The starting design was a 122-residue nanobody (VHH) that sat against a loop-rich surface of its target, a bacterial protein containing a bacteriophage T5 Orf172 DNA-binding domain. All structures and binding effects described here were predicted by computation, and none were measured.

Target sequence: MSNIVYVLTNPSIPDIVKIGMTTDLTTRMRSLYNSSVPVPFECYFACTVEDMSFVERQLHDGFDDFRVNPKREFFRVDPERVVSILKMVIQLKKRVKILSIRMVK

Starting nanobody sequence: EVQLQASGGGFVQPGGSLRLSCAASGSLSDIFVVGWFRQAPGKEREFVSAITWDDDPRSYYADSVKGRFTISRDNSKNTVYLQMNSLRAEDTATYYCAPIAGGDNDEEYNYWGQGTQVTVSS

Folding the sequences together gives this model.
């Protein structure tokens, strides 16, 4: 079972990102694209991690000051800052265990 | 659950102005971004403008409306406005306000409502 953490962007609100997790990225993106809102989210970056709930929680906590609404998982941050943290997570797991890095979109 | 209702459409000559209203009711603490969208007959719905519902709101515009349309919010009335100036025939459409979806459980916020007709007659 894959543990995926992803960063999504939306061209209508370009300085806001969603940080989320899923076990099936294809199904998750399909679900988001079926929204009644006409502008779909786009996958900016996604990767496999060992524990997606832990990684997602750390990202949400670390960026909490930039959260748009406390009940939502949207952050006013540059997506490259989130990606940089995820690349560090992946790099540390390579030192302990060799894992494949997966890019989506 | 949150409900958004658009109003204020009408007939206007090219170069004229209209102000649309989007009244919010229900679970207002769940609102994070409100968008305006429009659909002309035979065309797909397109993004017009959006505003965030936080303490430091940011506004967003499609390129086709920048400089002519202004989105704003009145927190005392829980209402988002779209001030439309310098209207053109191509702005003729049904206008809708809706939350921007895409998070977990965002399906519960997909309320398009009836929309409001804007007609720019030449």
């Amino acid at each position: 079972m894959s543990n995926i953490v992803y960063v999504l962007t939306n061209p209508s609100i370009p300085d806001i990102v969603k940080i989320g997790m899923t076990t099936d990225l294809t199904t998750r993106m399909r679900s988001l694209y079926n929204s009644s809102v006409p502008v779909p989210f786009e996958c900016y970056f996604a990767c496999t991690v060992e524990d997606m709930s832990f990684v997602e929680r750390q990202l949400h906590d670390g960026f909490d000051d930039f959260r748009v609404n406390p009940k939502r998982e949207f952050f006013r941050v540059d997506p490259e800052r989130v990606v940089s943290i995820l690349k560090m997570v992946i790099q540390l797991k390579k030192r302990v265990k060799i894992l494949s890095i997966r890019m989506v979109k | 659950e949150v409900q958004l209702q658009a109003s204020g459409g009408g007939f206007v000559q090219p170069g004229g102005s209209l102000r649309l209203s989007c009244a919010a009711s229900g679970s207002l603490s769940d609102i994070f971004v409100v968008g305006w969208f429009r659909q002309a007959p035979g065309k797909e719905r397109e993004f017009v403008s959006a505003i965030t519902w936080d303490d430091d709101p940011r506004s967003y515009y499609a390129d086709s409306v920048k400089g002519r349309f202004t989105i704003s919010r009145d927190n005392s009335k829980n209402t988002v406005y779209l001030q439309m100036n310098s209207l053109r025939a191509e702005d003729t459409a049904t206008y809708y306000c809706a939350p921007i979806a895409g998070g977990d459980n965002d399906e519960e916020y997909n309320y398009w409502g009836q929309g409001t007709q804007v007609t720019v007659s030449s």

Residues are numbered sequentially along each chain, without an antibody numbering scheme. In the binder's CDR1, Asp30 formed a salt bridge with target Lys71, and Phe32 lay against target Asn69, Arg72 and Phe74. In CDR2, Thr52 and Asp54 both engaged target Arg76, while Arg58 paired with target Asp15. From CDR3, Ile100 rested on target Ile13 and Phe41, and Asp104 paired with target Lys18 and Arg28. The framework also took part, with Tyr60 covering target Ile13, Pro14 and Asp15, and Phe37, Arg45 and Trp112 gathered around target Pro38.

Each candidate was made from, and compared with, the best design at that point, called the parent.

The first candidate carried Ala101Gly in CDR3, and predicted binding was unchanged. The alanine had only grazed target Val37 and Phe41, and glycine made similarly faint contact with target Phe41 and Phe74. The methyl group apparently contributed little here, and the starting design remained the parent.

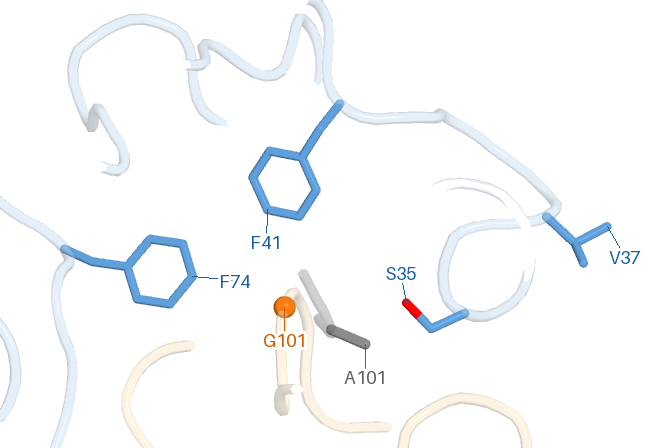
Ala101Gly near target Val37, Phe41 and Phe74, with the old side chain in gray, the new residue in orange and target residues in blue. Throughout, dashed lines are the polar contacts of just the one model drawn; a bond that most other predictions lack is treated as absent in the text.

Asn110Thr, also in CDR3, performed on a par with the parent in silico and was not kept. Asparagine had touched and hydrogen-bonded to target Ser36, whereas threonine found no lasting partner. Elsewhere, binder Phe32 gained contact with target Ile16. Either the hydrogen bond was worth little, as is common where water competes for it, or the new packing offset its loss.

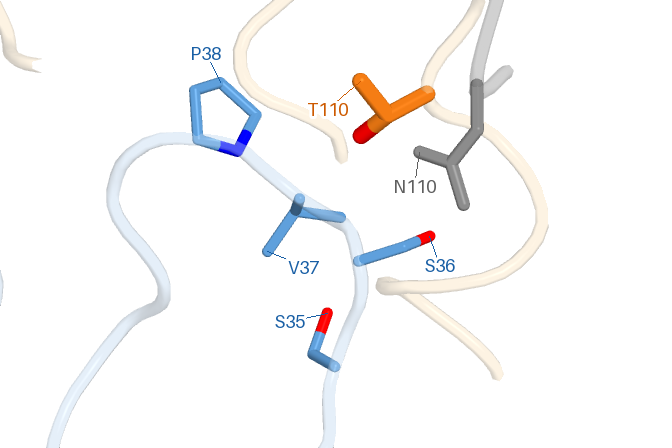
Asn110Thr beside target Ser35, Ser36, Val37 and Pro38.

With Ala101Phe, predicted binding stayed about the same. The ring reached target Ile13, Phe41 and Phe74, making much fuller contact than alanine had, and binder Phe37 picked up target Val39. This hydrophobic patch had room for an aromatic group, but added contact does not always bring an advantage, and the substitution was left behind.

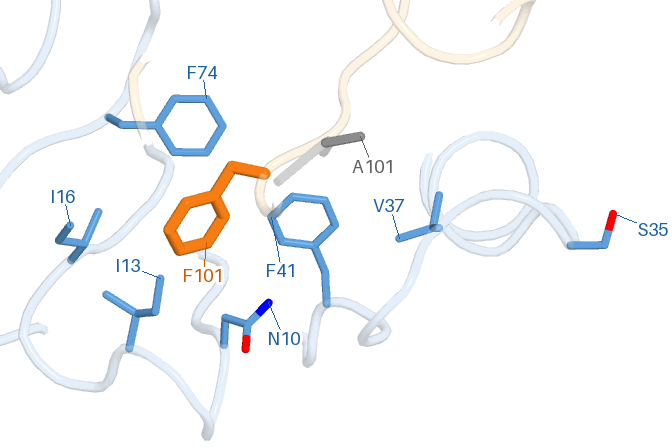
Ala101Phe among target Ile13, Ile16, Phe41 and Phe74.

The CDR2 substitution Thr52Asn reduced predicted binding. Threonine had hydrogen-bonded to target Arg76, but the asparagine variant could not be placed reliably on the target, so its contacts offered no explanation. The compact, branched shape of threonine may have fitted this site better, and Thr52 was retained.

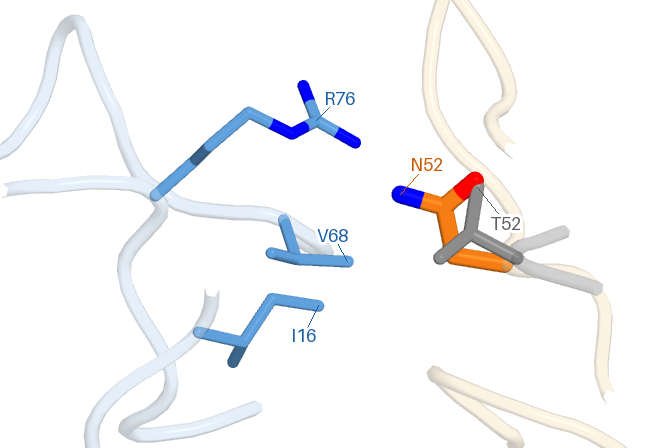
Thr52Asn with target Ile16, Val68 and Arg76.

Nearby in CDR2, Asp54Gly underperformed in silico and was discarded. Aspartate had leaned on target Val68 and formed a salt bridge with target Arg76. Glycine maintained neither interaction, and binder Ile100 also lost contact with target Ile13. Removing a side chain takes away shape and charge while loosening the backbone, so the loss could not be assigned to the salt bridge alone.

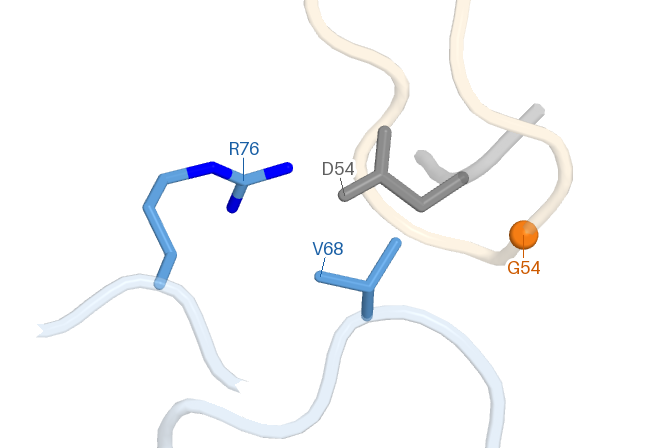
Asp54Gly next to target Val68 and Arg76.

In CDR1, Asp30Phe improved predicted binding. The salt bridge to target Lys71 gave way to packing against target Lys71 and Arg72, along with a backbone hydrogen bond to Arg72. Binder Phe37 also gained contact with target Val39. Lysine and arginine carry their charges on long hydrocarbon stems, and a ring lying along them may be worth more than an exposed ion pair. This candidate became the parent.

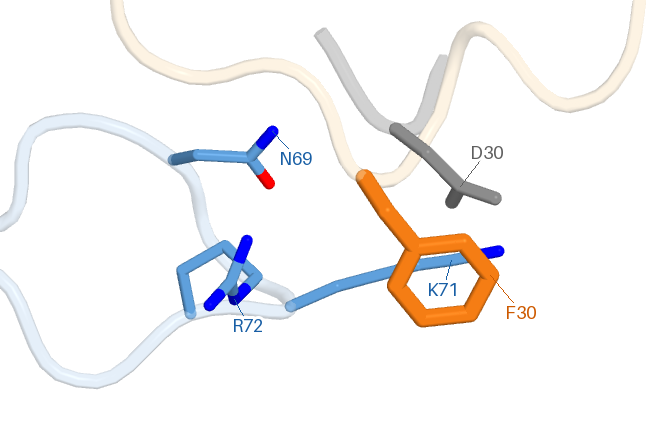
Asp30Phe alongside target Asn69, Lys71 and Arg72.

On that background, Asp54Trp sharply reduced predicted binding. The parent's aspartate had paired with target Arg76, while the tryptophan variant yielded no trustworthy binding arrangement. The bulky indole may have been hard to accommodate near target Val68 and Arg76, although no contacts were available to confirm this. Asp54 stayed in place.

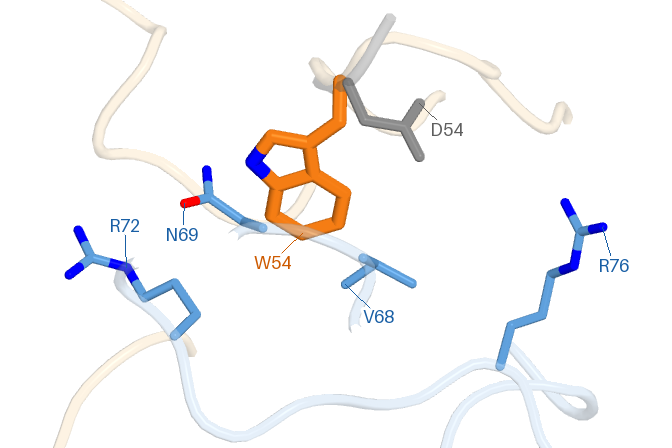
Asp54Trp near target Val68, Asn69, Arg72 and Arg76.

A candidate bearing Phe32Met in CDR1 underperformed the parent in silico and was dropped. In this parent, the phenylalanine touched target Phe41, Val68, Arg72 and Phe74, of which methionine kept only Phe74. The salt bridge between binder Asp104 and target Lys18 disappeared as well. Methionine is hydrophobic, but its flexible, unbranched chain seemed a poor match for the shape of this patch.

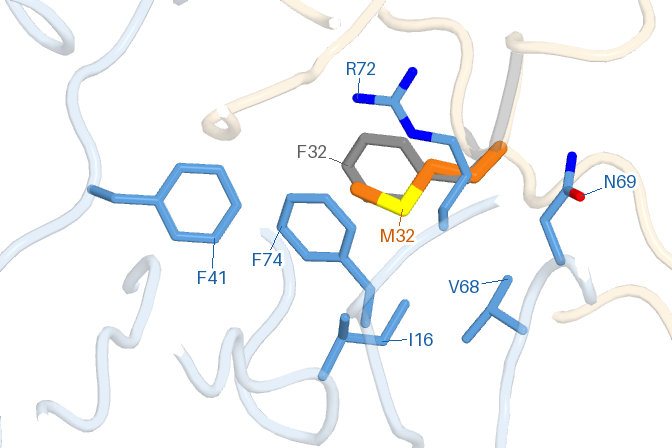
Phe32Met with target Phe41, Val68, Arg72 and Phe74.

At the same position, Phe32Val outperformed the parent in silico. Valine gave up the ring's contact with target Phe41 but still met target Val68, Arg72 and Phe74. The contacts alone did not explain the gain. One possibility is that a short, branched side chain seated more comfortably than the ring while holding its shape better than methionine. Val32 joined Phe30 in the new parent.

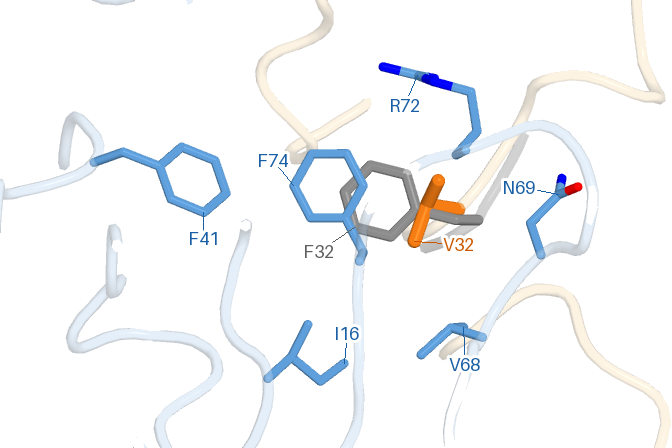
Phe32Val with target Phe41, Val68, Arg72 and Phe74.

Asp56Thr in CDR2 left predicted binding unchanged. Both aspartate and threonine merely brushed target Arg76, so there was apparently no firm interaction to lose in this parent, despite the nearby opposite charge. The aspartate was kept.

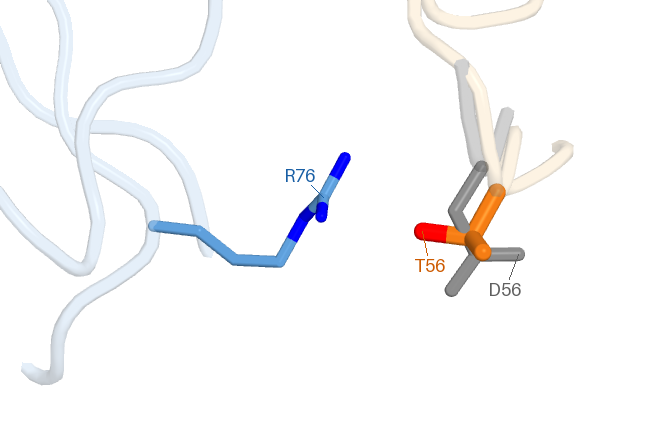
Asp56Thr beside target Arg76.

The next candidate combined Asp54Asn in CDR2 with Ala101Gly in CDR3, and predicted binding improved. Position 54 lost its salt bridge with target Arg76 and retained only light contact with target Val68. Position 101 traded packing on target Phe74 for a backbone hydrogen bond to target Arg72, perhaps because glycine allows conformations that alanine disfavors. Ala101Gly had been neutral in the starting design, but neither substitution was tested alone in this parent, so neither could take the credit. Both were carried forward, and the result showed that a charge at position 54 was dispensable in this setting.

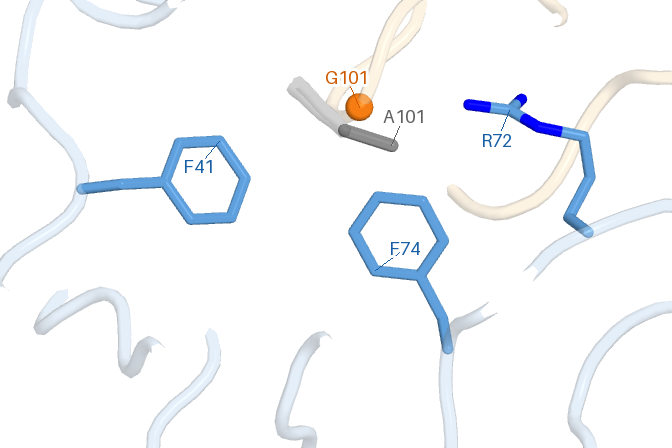
Ala101Gly near target Phe41, Arg72 and Phe74.

Phe30Trp matched the new parent in silico. Like phenylalanine, tryptophan lay against target Lys71 and Arg72 and made the backbone hydrogen bond to Arg72. The smaller ring presumably already covered the useful surface, and Phe30 was retained.

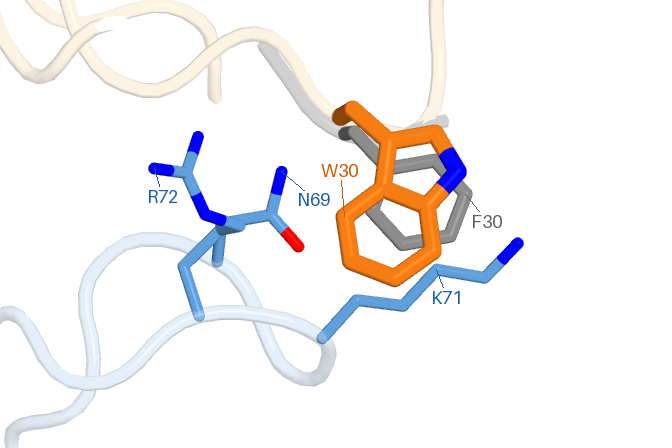
Phe30Trp alongside target Asn69, Lys71 and Arg72.

Pairing Thr52Tyr in CDR2 with Tyr109Asp in CDR3 greatly reduced predicted binding. In the parent, Thr52 rested against target Val68, and Tyr109 only skimmed target Ser36. The candidate had no dependable placement on the target and was rejected. Crowding at position 52 would be consistent with the earlier Thr52Asn result, but exchanging an aromatic ring for a charge at position 109 could also have disturbed CDR3.

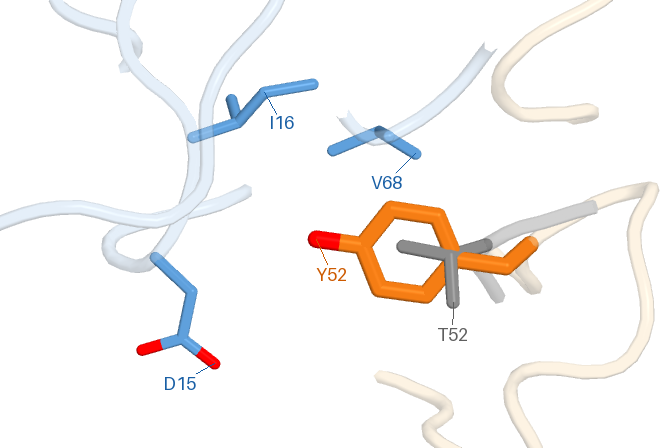
Thr52Tyr near target Asp15, Ile16 and Val68.

Val32Phe, which restored the original CDR1 residue, underperformed in silico. The ring reached the same target residues as valine, namely Val68, Arg72 and Phe74. Farther away, however, binder Ile100 lost its packing with target Ile13, as did binder Trp112 with target Ser36. This suggested that extra bulk at position 32 altered how the rest of the nanobody settled. Valine, now preferred over phenylalanine in two backgrounds, stayed.

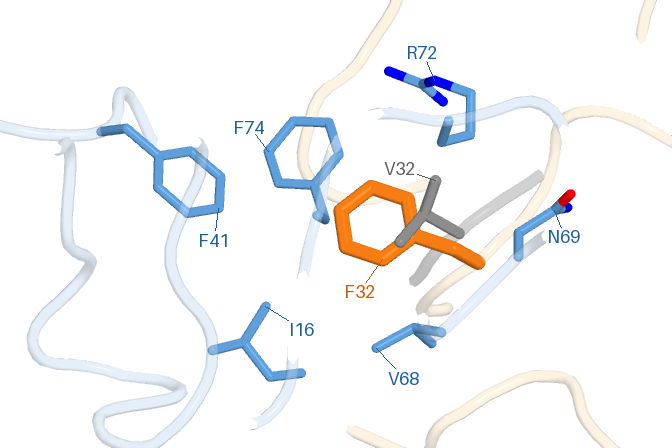
Val32Phe among target Phe41, Val68, Arg72 and Phe74.

With Val32Asp, predicted binding was reduced by a large margin. Aspartate formed a salt bridge with target Arg72 and still touched target Phe74, but it no longer met target Val68. Binder Ser29 also lost its hydrogen bond to target Lys71, and binder Phe30 its packing against that lysine. The new ion pair probably could not repay the cost of stripping water from a carboxylate on a largely hydrophobic patch. The parent kept Val32.

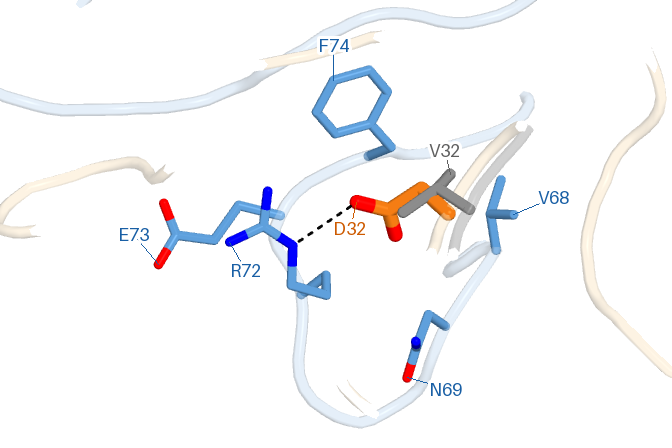
Val32Asp with target Val68, Arg72, Glu73 and Phe74.

Asp104Glu in CDR3 made no appreciable difference to predicted binding and was not adopted. Although Asp104 had formed salt bridges in the starting design, it had no persistent target contact in this parent, and the longer glutamate only just reached target Arg72. A residue's role can change as substitutions accumulate around it.

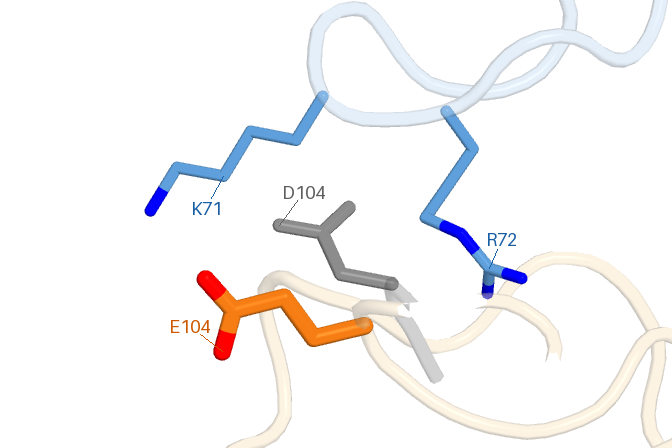
Asp104Glu near target Lys71 and Arg72.

The best design overall carried Asp30Phe, Phe32Val, Asp54Asn and Ala101Gly. It far outperformed the starting design in silico, and its interface was predicted with moderate confidence.

Final nanobody sequence: EVQLQASGGGFVQPGGSLRLSCAASGSLSFIVVVGWFRQAPGKEREFVSAITWNDDPRSYYADSVKGRFTISRDNSKNTVYLQMNSLRAEDTATYYCAPIGGGDNDEEYNYWGQGTQVTVSS

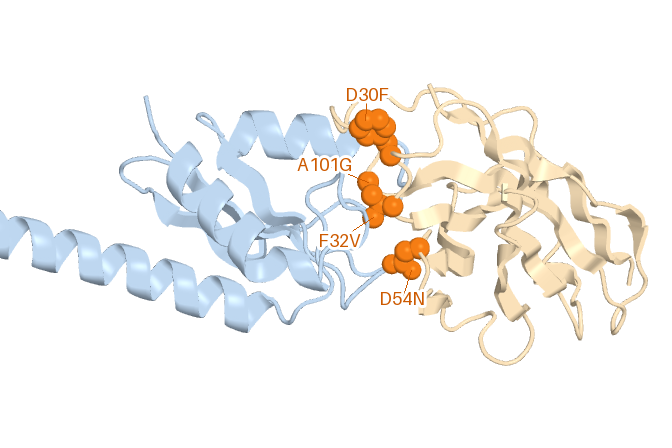
The final complex, with the target in pale blue, the binder in pale orange and the side chains that differ from the start as orange spheres.

Taken together, the predictions favored a binder that fitted closely around the target stretch from Val68 to Phe74. That meant an aromatic residue at binder position 30, either phenylalanine or tryptophan, against target Lys71 and Arg72, and a compact hydrophobic valine at position 32. In CDR2 they favored threonine at position 52 and a modest polar side chain at position 54, with asparagine doing well when paired with Gly101. In the final model, binder Gly101, Gly102 and Gly103 all made backbone hydrogen bonds to target Arg72.

Other parts of that modelled interface were never varied, so their preferences remained untested. Binder Val33, Tyr60 and Ile100 covered target Ile13, and binder Phe37, Arg45 and Trp112 surrounded target Pro38. Binder Arg58 paired with target Asp15, and binder Asp106 with target Lys18, Arg28 and Arg72. Binder Asp56, replaceable in an earlier parent, ended up supplying the salt bridge to target Arg76.

The predictions disfavored a negative charge, a flexible chain or a large ring at binder position 32, glycine or tryptophan at 54, and asparagine or possibly tyrosine at 52. Although this target surface was rich in lysine and arginine, they favored well-sized side chains and backbone hydrogen bonds over placing an acid opposite every positive charge.